This site, on a winged helix-turn-helix transcriptional regulator from Oceanirhabdus seepicola, poses a problem of mixed chemistry. Aromatic and aliphatic side chains on its helices lie beside a partly polar loop and several charged residues. A binder must cover the greasy surface without burying polar groups that have no partner.

Target sequence: MLEVKCNVGVTQRLMQGKWKLAIMYFLADKTYRFGELHRAMPNIRQGYLTQQLRELEKDGIVHREVYKQVPPKVEYSLTPIGLEFVPVIEEMEKWGGKYVELLKQMDDNDKDV

Starting design, an 87-residue minibinder: SNLEEEMQAEIAAIIRAAQRANRRAARRAARKVKRAEKNRGGKSDEEVKQDIMLIYLLLMQEMLDIGYEALLAIQAVKEKYEKKKKQ

In silico complex, binder last:
Amino acid sequence: MLEVKCNVGVTQRLMQGKWKLAIMYFLADKTYRFGELHRAMPNIRQGYLTQQLRELEKDGIVHREVYKQVPPKVEYSLTPIGLEFVPVIEEMEKWGGKYVELLKQMDDNDKDV
Amino acid sequence: SNLEEEMQAEIAAIIRAAQRANRRAARRAARKVKRAEKNRGGKSDEEVKQDIMLIYLLLMQEMLDIGYEALLAIQAVKEKYEKKKKQ
């Protein structure tokens, strides 16, 4: 159980990791197998994707399901609390685009001066 | 007080460093977006939009990580100065 920190600080700690927002964004759309996630994010190394998924599973954000069939199937999805975070990710993506556009305009102005 | 002024100066330095790191990250993201829009390499409009969306998400993730490290540093400064006040 997390002690003492403000709710924003708790969220920031839980989401630390280069690919966690991206993983959650893809999982908001559908359940994925490992290979599907890796193909959606081709620049992530497989070992690091595994690590990020395990951290999200440990923190209760991602659910990992193993289907005992031949061949075995493993799928990843968001838990209920993970799904509740999706609107936050959507707003962050929108704001990030606005901020990038602002910086592009500022750089263009500096170049003209 | 002198101790309060010193504490606030250290906190301000941490915040300025985090702001610089955020701006650098966002400028890298802006260059990646420009390249993705210009050099499509045969990608569909939807594929380009998905690439750009990923760039924004990775930027937001990096800014979250920078912010968390700054938060921890500020908390450490506050704890340091609370000890100094009690001495």
């Amino acid at each position: 159980m997390l002690e003492v920190k403000c709710n924003v600080g708790v969220t920031q700690r839980l989401m630390q990791g280069k690919w966690k927002l991206a993983i959650m964004y893809f999982l908001a759309d559908k359940t994925y197998r490992f290979g599907e996630l890796h193909r959606a994010m081709p620049n992530i190394r497989q070992g690091y994707l595994t690590q990020q998924l395990r951290e999200l599973e440990k923190d209760g954000i991602v659910h990992r399901e193993v289907y005992k069939q031949v061949p075995p199937k493993v799928e990843y999805s968001l838990t209920p609390i993970g799904l509740e975070f999706v609107p936050v990710i959507e707003e962050m993506e929108k704001w990030g685009g606005k901020y990038v556009e602002l910086l592009k305009q500022m750089d263009d102005n500096d170049k003209d001066v | 007080s002198n101790l309060e002024e010193e504490m606030q100066a250290e906190i301000a330095a941490i915040i300025r460093a985090a702001q610089r790191a955020n701006r650098r990250a966002a400028r890298r993201a802006a260059r990646k977006v420009k390249r993705a829009e210009k050099n499509r390499g045969g990608k569909s409009d939807e594929e380009v939009k998905q690439d750009i969306m990923l760039i924004y998400l990775l930027l937001m993730q990096e800014m979250l990580d920078i912010g968390y490290e700054a938060l921890l540093a500020i908390q450490a400064v506050k704890e340091k100065y609370e000890k100094k006040k009690k001495q």

The binder's second helix supplies most of the contacts, while its first meets the target between Tyr99 and Asp108. All structures here are computed, and each reported effect comes from a model's assessment of the interface, not from a measurement. Each variant is compared with the baseline, the best design so far, and its substitutions are carried forward only if it improves on that baseline.

## Variant 1: positions 59 and 69

Changing Leu59 to Ala and Glu69 to Gln worsens predicted binding. In the baseline, Leu59 only grazes target Val100 and Glu69 only grazes target Gln16, yet the variant cannot be placed confidently on the target. Such light contacts do not explain the loss. Both residues lie in the second helix, and the cause may be within the binder itself.

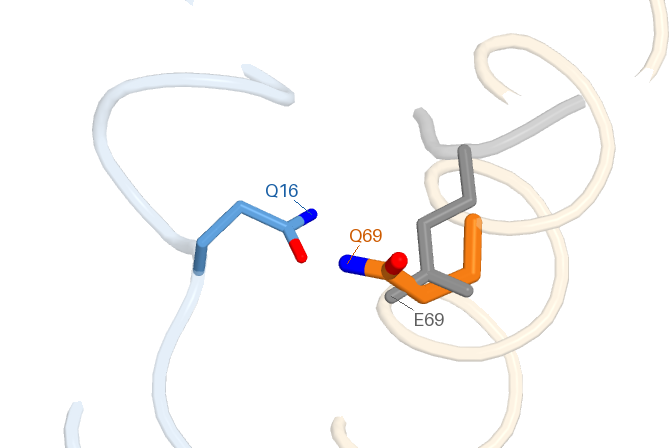
Glu69 to Gln near target Gln16, with the old side chain in gray, the new one in orange and target residues in blue. Only one of the repeated predictions is pictured each time, with dashes for its possible hydrogen bonds; the text goes by what most predictions agree on, which may be fewer bonds.

## Variant 2: position 61

Gln61 to Val is predicted to destabilize the complex. From the second helix, Gln61 hydrogen-bonds to the backbone of target Met15, Gly17, Lys20 and Leu21, and rests against Gly17, Lys18 and Leu21. The valine variant has no reliable binding mode. Its side chain cannot form hydrogen bonds, so it probably leaves the backbone groups in and around this target loop unsatisfied.

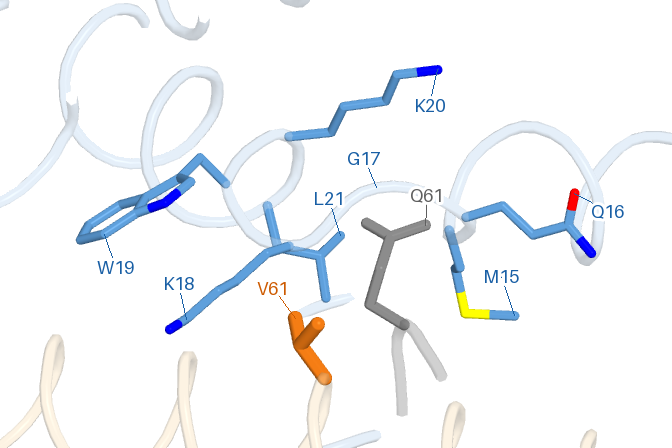
Gln61 to Val beside the target stretch from Met15 to Leu21.

## Variant 3: positions 26 and 53

After Ala26 to Arg and Met53 to Phe, the binder shows a large loss in predicted affinity. Ala26, on the first helix, sits against target Tyr99 and Leu103, and Met53, on the second, lies on target Tyr25. The new complex is too uncertain to read. A long, charged arginine may not fit where a methyl group did, though the rigid phenylalanine could also be responsible.

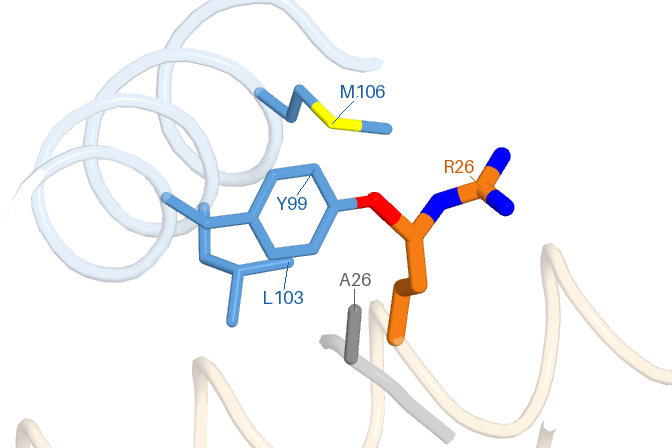
Ala26 to Arg near target Tyr99, Leu103 and Met106.

## Variant 4: positions 33 and 64

With Val33 to Ala and Leu64 to Phe, the modelled complex seems more loosely bound. Val33 originally covers target Val100, and Leu64 fits against target Leu21 and Met92. No dependable arrangement emerges for the variant. Alanine offers less nonpolar surface and phenylalanine may crowd a spot suited to leucine, but the two effects cannot be separated.

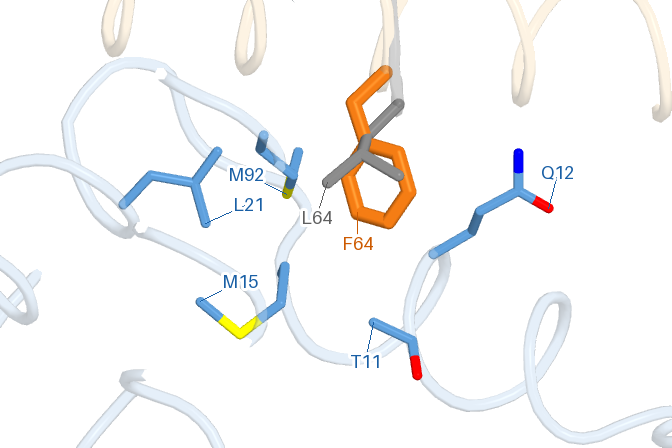
Leu64 to Phe among target Gln12, Met15, Leu21 and Met92.

## Variant 5: positions 54, 58 and 63

The combination of Leu54 to Val, Leu58 to Tyr and Met63 to Glu is predicted to be strongly unfavorable for binding. In the baseline, Leu58 leans on target Trp19 and Met63 on target Trp95, while Leu54 skims target Trp19, Ala22, Phe26 and Ala40. The variant's position is unresolved. Tryptophan rings suit nonpolar partners, so the glutamate is a plausible liability, as are the changes of shape near Trp19.

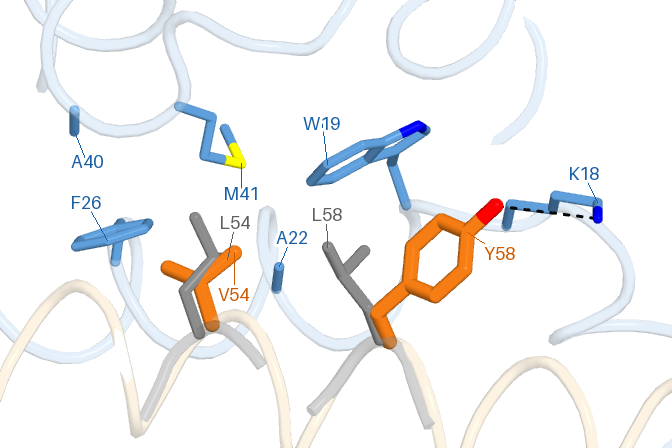
Leu54 to Val and Leu58 to Tyr near target Lys18, Trp19, Ala22 and Phe26.

## Variant 6: positions 61, 67 and 75

When Gln61 to Leu joins Gly67 to Arg and Gln75 to Lys, predicted binding worsens sharply, and no convincing complex forms in the model. Leucine, like valine, cannot replace the hydrogen bonds from Gln61 to the target backbone. Arginine may add crowding where Gly67 just reaches target Gln12. Gln75 has no consistent target contact, so its share is hard to judge.

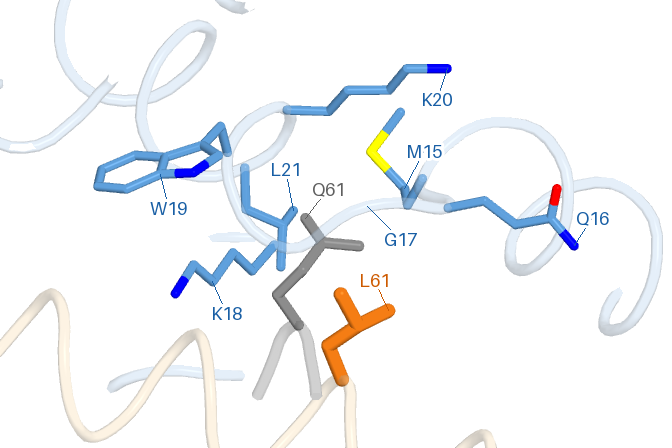
Gln61 to Leu beside target Met15 through Leu21.

## Variant 7: positions 57 and 59

Leu57 to Asp with Leu59 to Phe greatly destabilizes the predicted complex. Leu57 lies between target Tyr25 and Glu93, whereas Leu59 is peripheral, near target Val100. The model finds no trustworthy fit for the variant. Aspartate would remove nonpolar cover from Tyr25 and bring a negative charge toward Glu93, a likely cost whatever the phenylalanine does.

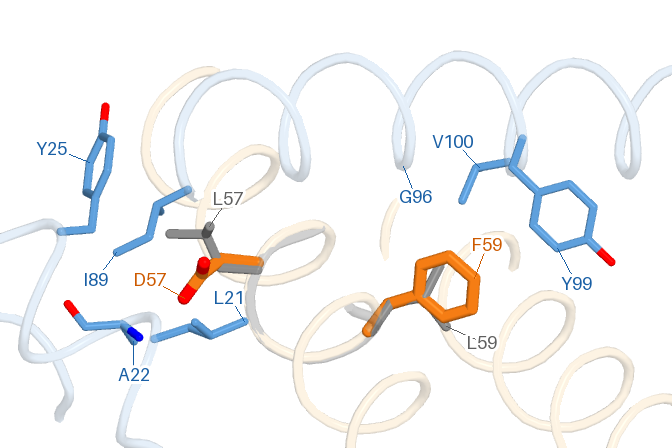
Leu57 to Asp and Leu59 to Phe, laid onto the earlier design's pose, near target Leu21, Tyr25, Tyr99 and Val100.

## Variant 8: positions 57, 59 and 60

After Leu57 to Ala, Leu59 to Ile and Met60 to Phe, predicted affinity falls far below the baseline. Met60 normally nestles against target Met92, Trp95 and Gly96, close to the contact between Leu57 and target Tyr25. The variant's placement is uncertain. Alanine could leave a gap, and phenylalanine may be too rigid to follow the surface as methionine does. Isoleucine alters only a marginal contact.

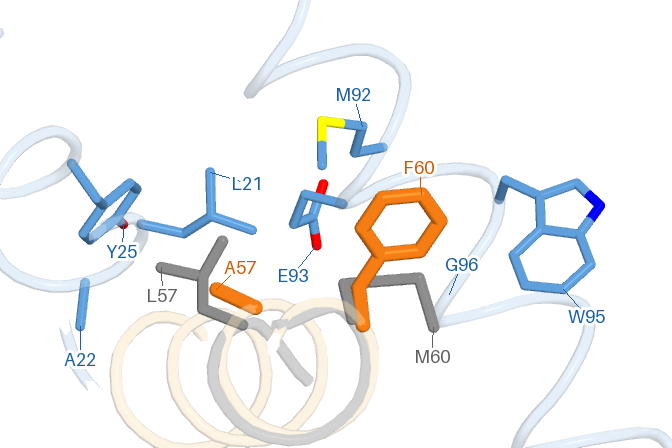
Met60 to Phe and Leu57 to Ala near target Tyr25, Met92, Glu93, Trp95 and Gly96.

## Variant 9: positions 50, 58 and 71

With Gln50 to Asn, Leu58 to Ala and Leu71 to Ala, the complex seems less tightly bound in the prediction, and its geometry is in doubt. All three second-helix side chains become shorter. Gln50 only brushes target Phe26, and Leu71 target Gly9 and Gln12. Leu58 has the firmest baseline contact, on target Trp19, so its truncation is the most obvious suspect.

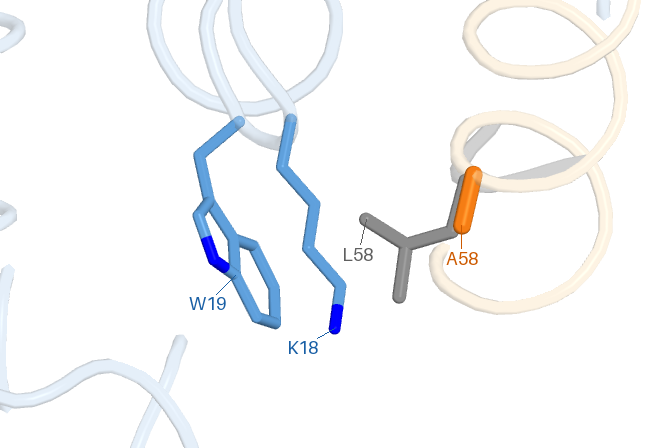
Leu58 to Ala beside target Lys18 and Trp19.

## Variant 10: position 75

Gln75 to Arg is predicted to be unfavorable for binding. Gln75, far along the second helix, makes no lasting contact with the target, but the arginine variant still lacks a well-defined bound position. The contacts do not account for this. Repulsion from nearby target Lys5 is conceivable, and would also apply to the lysine in variant 6.

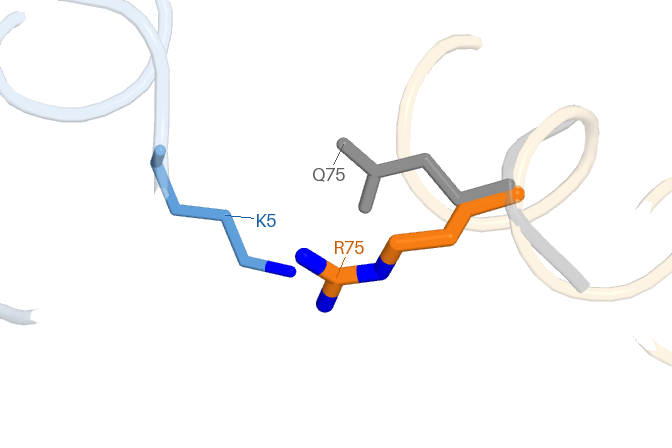
Gln75 to Arg, laid onto the earlier design's pose, near target Lys5.

## Variant 11: positions 54, 57 and 69

Changing Leu54 to Ala, Leu57 to Tyr and Glu69 to Asn makes predicted binding much worse, with no credible docking arrangement. Leu54 and Glu69 touch the target only lightly in the baseline, while tyrosine may be too bulky for the place Leu57 fills beside target Tyr25 and Glu93. Charged, smaller and larger replacements for Leu57 all accompany large losses, although none is tested alone.

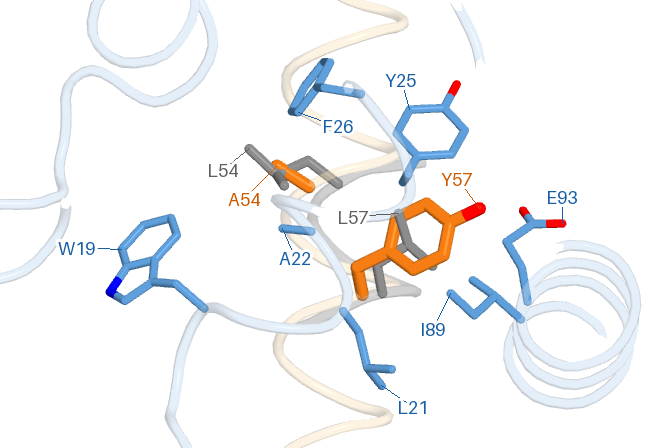
Leu57 to Tyr and Leu54 to Ala near target Trp19, Ala22, Tyr25, Phe26 and Glu93.

## Variant 12: positions 29 and 69

Ala29 to Tyr with Glu69 to Asp leaves the predicted stability of the complex about unchanged, so neither is kept. Ala29, on the first helix, grazes target Val100, while the tyrosine finds no regular partner. Asp69 touches target Gln16 as lightly as Glu69 does. Elsewhere, binder Lys34 loses its salt bridge to target Asp108, and binder Leu64 its contact with target Leu21, at no evident net cost. Both substituted positions appear to be at the margin of the interface.

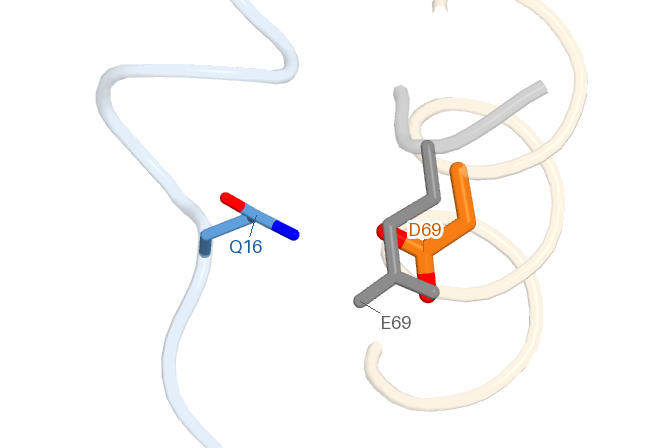
Glu69 to Asp near target Gln16.

## Variant 13: positions 56 and 68

After Tyr56 to Glu and Tyr68 to Asp, the binder is expected to lose affinity. In the baseline, Tyr56 spreads over target Glu93, Gly96, Gly97 and Val100, and Tyr68 over target Gln12, Arg13 and Gln16. The variant has no clear binding mode. Glycines leave a flat patch on a helix that suits an aromatic ring. The acids probably cover both surfaces poorly, and Glu56 may also repel target Glu93.

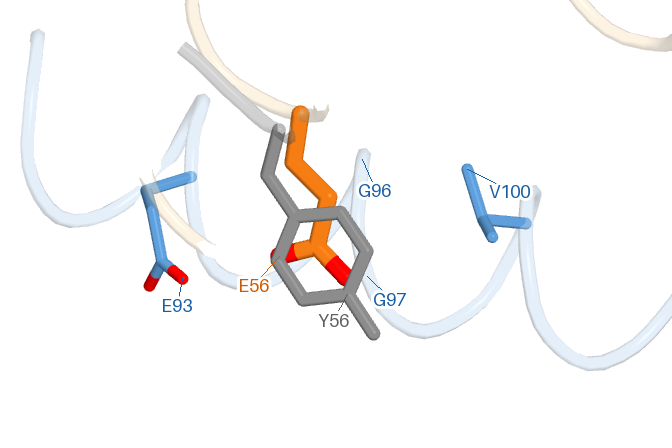
Tyr56 to Glu against target Glu93, Gly96, Gly97 and Val100.

## Variant 14: positions 33 and 64

With Val33 to Ala and Leu64 to Pro, the modelled complex seems far more loosely bound, and its structure is unreliable. Variant 4 shares the alanine facing target Val100, so the larger loss here points to proline. Lacking a backbone NH, it probably distorts the main binding helix as well as giving up leucine's contact with target Leu21 and Met92.

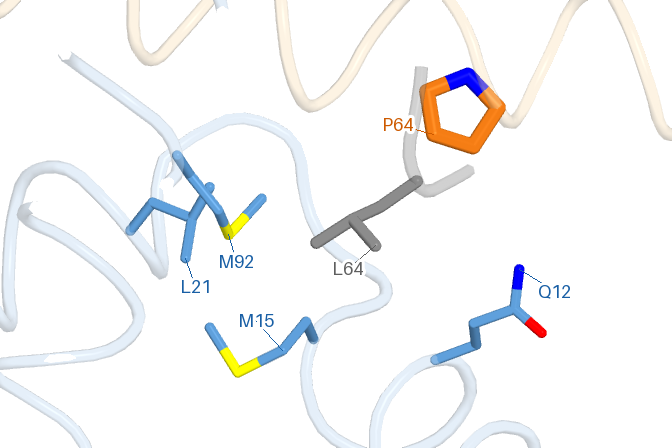
Leu64 to Pro near target Gln12, Met15, Leu21 and Met92.

## Variant 15: positions 26 and 60

The pairing of Ala26 to Met and Met60 to Lys is highly unfavorable for predicted binding, leaving the binder without a settled position. Lysine resembles methionine in length and flexibility, but would bring a charge into the nonpolar patch of target Met92, Trp95 and Gly96. Methionine at 26, like the earlier arginine, may be too large beside target Tyr99 and Leu103.

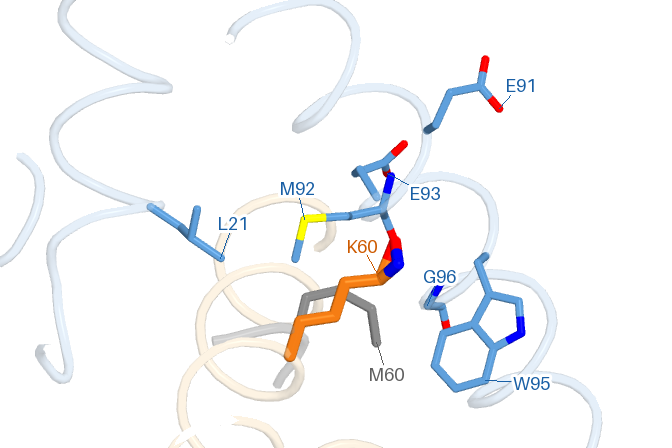
Met60 to Lys near target Leu21, Met92, Trp95 and Gly96.

## Variant 16: position 61

With Gln61 changed to Asn, predicted binding improves, and this variant becomes the baseline. Asn61 keeps the hydrogen bonds to the backbone of target Met15, Gly17, Lys20 and Leu21. It still rests on target Lys18 and Leu21, though no longer on Gly17. Binder Leu57 gains contact with target Ala22, and binder Leu64 with target Met15. Asparagine offers the same amide on a chain one carbon shorter, which may let the helix sit closer while satisfying groups that valine and leucine cannot.

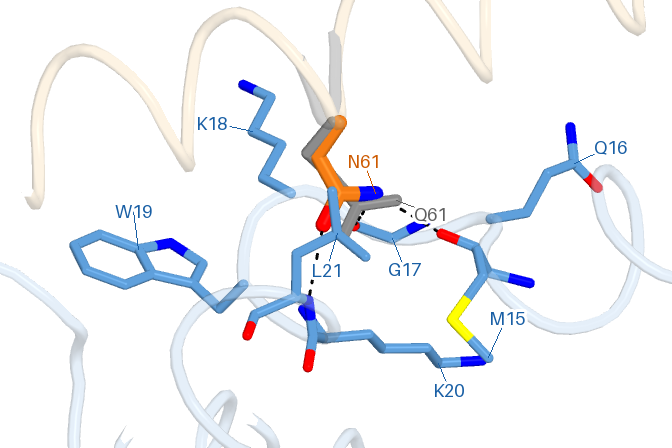
Gln61 to Asn beside target Met15, Gly17, Lys18, Lys20 and Leu21.

## Variant 17: positions 60 and 61

Met60 to Ile with Asn61 to Gln is predicted to destabilize the complex severely. The variant cannot be positioned with confidence, although Gln61 bonds well to the target backbone in the starting design. Isoleucine is the only difference from that design, which implicates it beyond the cost of giving up asparagine. Its branch near the backbone probably prevents the fit methionine achieves against target Met92, Trp95 and Gly96.

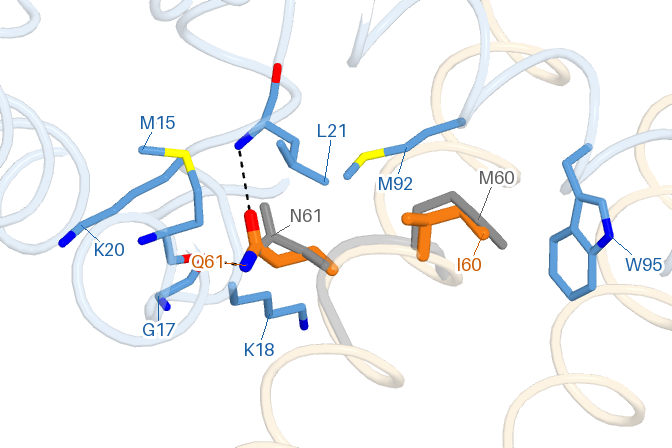
Asn61 to Gln and Met60 to Ile near target Met15, Gly17, Leu21, Met92 and Trp95.

## Variant 18: positions 34, 53 and 65

After Lys34 to Arg, Met53 to Lys and Asp65 to Asn, the binder gains predicted affinity, and all three are carried forward. In this baseline, Lys34 lies against target Lys104. Arg34 keeps that contact, despite the like charge, and makes a salt bridge to target Asp108. Lys53 gives up methionine's packing on target Tyr25 but stays against Glu93, whose charge complements its own.

Asp65 only skirts target Met15, Gln16 and Gly17, whereas Asn65 rests on Gln16 and hydrogen-bonds to it and to the Gly17 backbone. An amide can donate hydrogen bonds that a carboxylate cannot, which may help here, but the gain belongs to the three substitutions together.

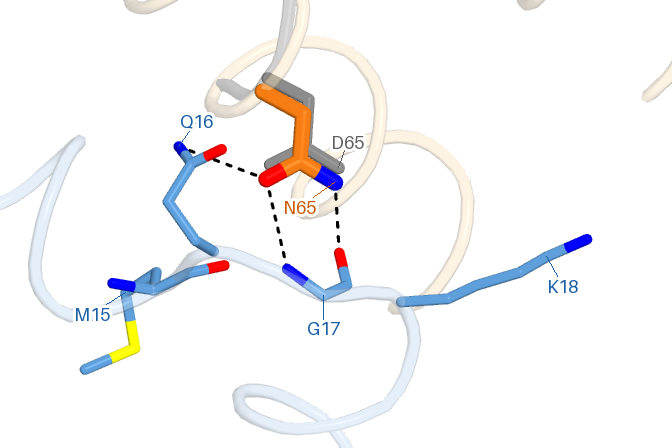
Asp65 to Asn beside target Met15, Gln16, Gly17 and Lys18.

## Variant 19: positions 26 and 50

With Ala26 to Gly and Gln50 to Met, the complex seems more tightly bound in the model, and both are kept. Met50 trades glutamine's hydrogen bond to target Tyr25 for packing on Tyr25 and Phe26, a natural setting for a flexible nonpolar chain. Where Ala26 presses on target Tyr99, Gly26 only brushes Tyr99 and Leu103, and binder Arg27 loses its contact with Leu103. The new aromatic packing may outweigh these losses, or glycine may relieve crowding.

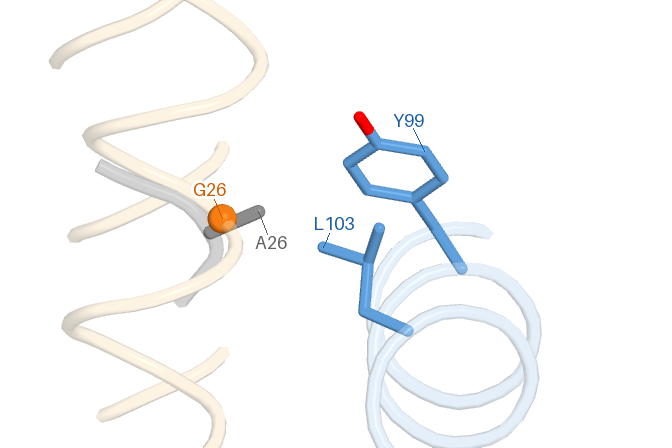
Ala26 to Gly near target Tyr99 and Leu103.

## The final design

Variant 19 is the best design overall, with a confidently modelled interface and much better predicted binding than the start. It carries Ala26 to Gly, Lys34 to Arg, Gln50 to Met, Met53 to Lys, Gln61 to Asn and Asp65 to Asn.

Final sequence: SNLEEEMQAEIAAIIRAAQRANRRAGRRAARKVRRAEKNRGGKSDEEVKMDIKLIYLLLMNEMLNIGYEALLAIQAVKEKYEKKKKQ

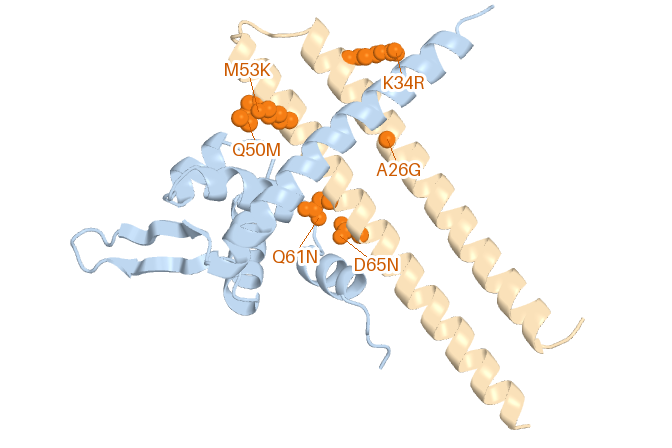
The final complex, with the target in pale blue, the binder in pale orange and side chains that differ from the start as orange spheres.

## What this target wants

The predictions favor a helix that presents amides to the target loop around Gly17. The clearest evidence is at binder position 61, where asparagine outperforms glutamine, and glutamine outperforms valine. Asn65 adds hydrogen bonds alongside it.

Around these amides, the predictions favor nonpolar side chains of matched shape: Met60 on target Met92 and Trp95, Met63 on Trp95, Leu57 on Ala22 and Tyr25, Leu64 on Met15 and Leu21, Leu54 and Leu58 on Trp19, and Met50 on Tyr25 and Phe26. Binder Tyr56 and Tyr68 supply broad aromatic cover, and Val33 meets target Val100. Charges suit the rim, with binder Arg34 paired to target Asp108, Glu37 to target Lys104, and Lys53 beside target Glu93. Most of these preferences rest on modelled contacts and combined substitutions, so they are less certain.

The predictions disfavor nonpolar residues at binder position 61, branched or bulky replacements for Met60, charges in the nonpolar core and proline in the second helix. They also suggest keeping position 26 small and avoiding positive charge at 75.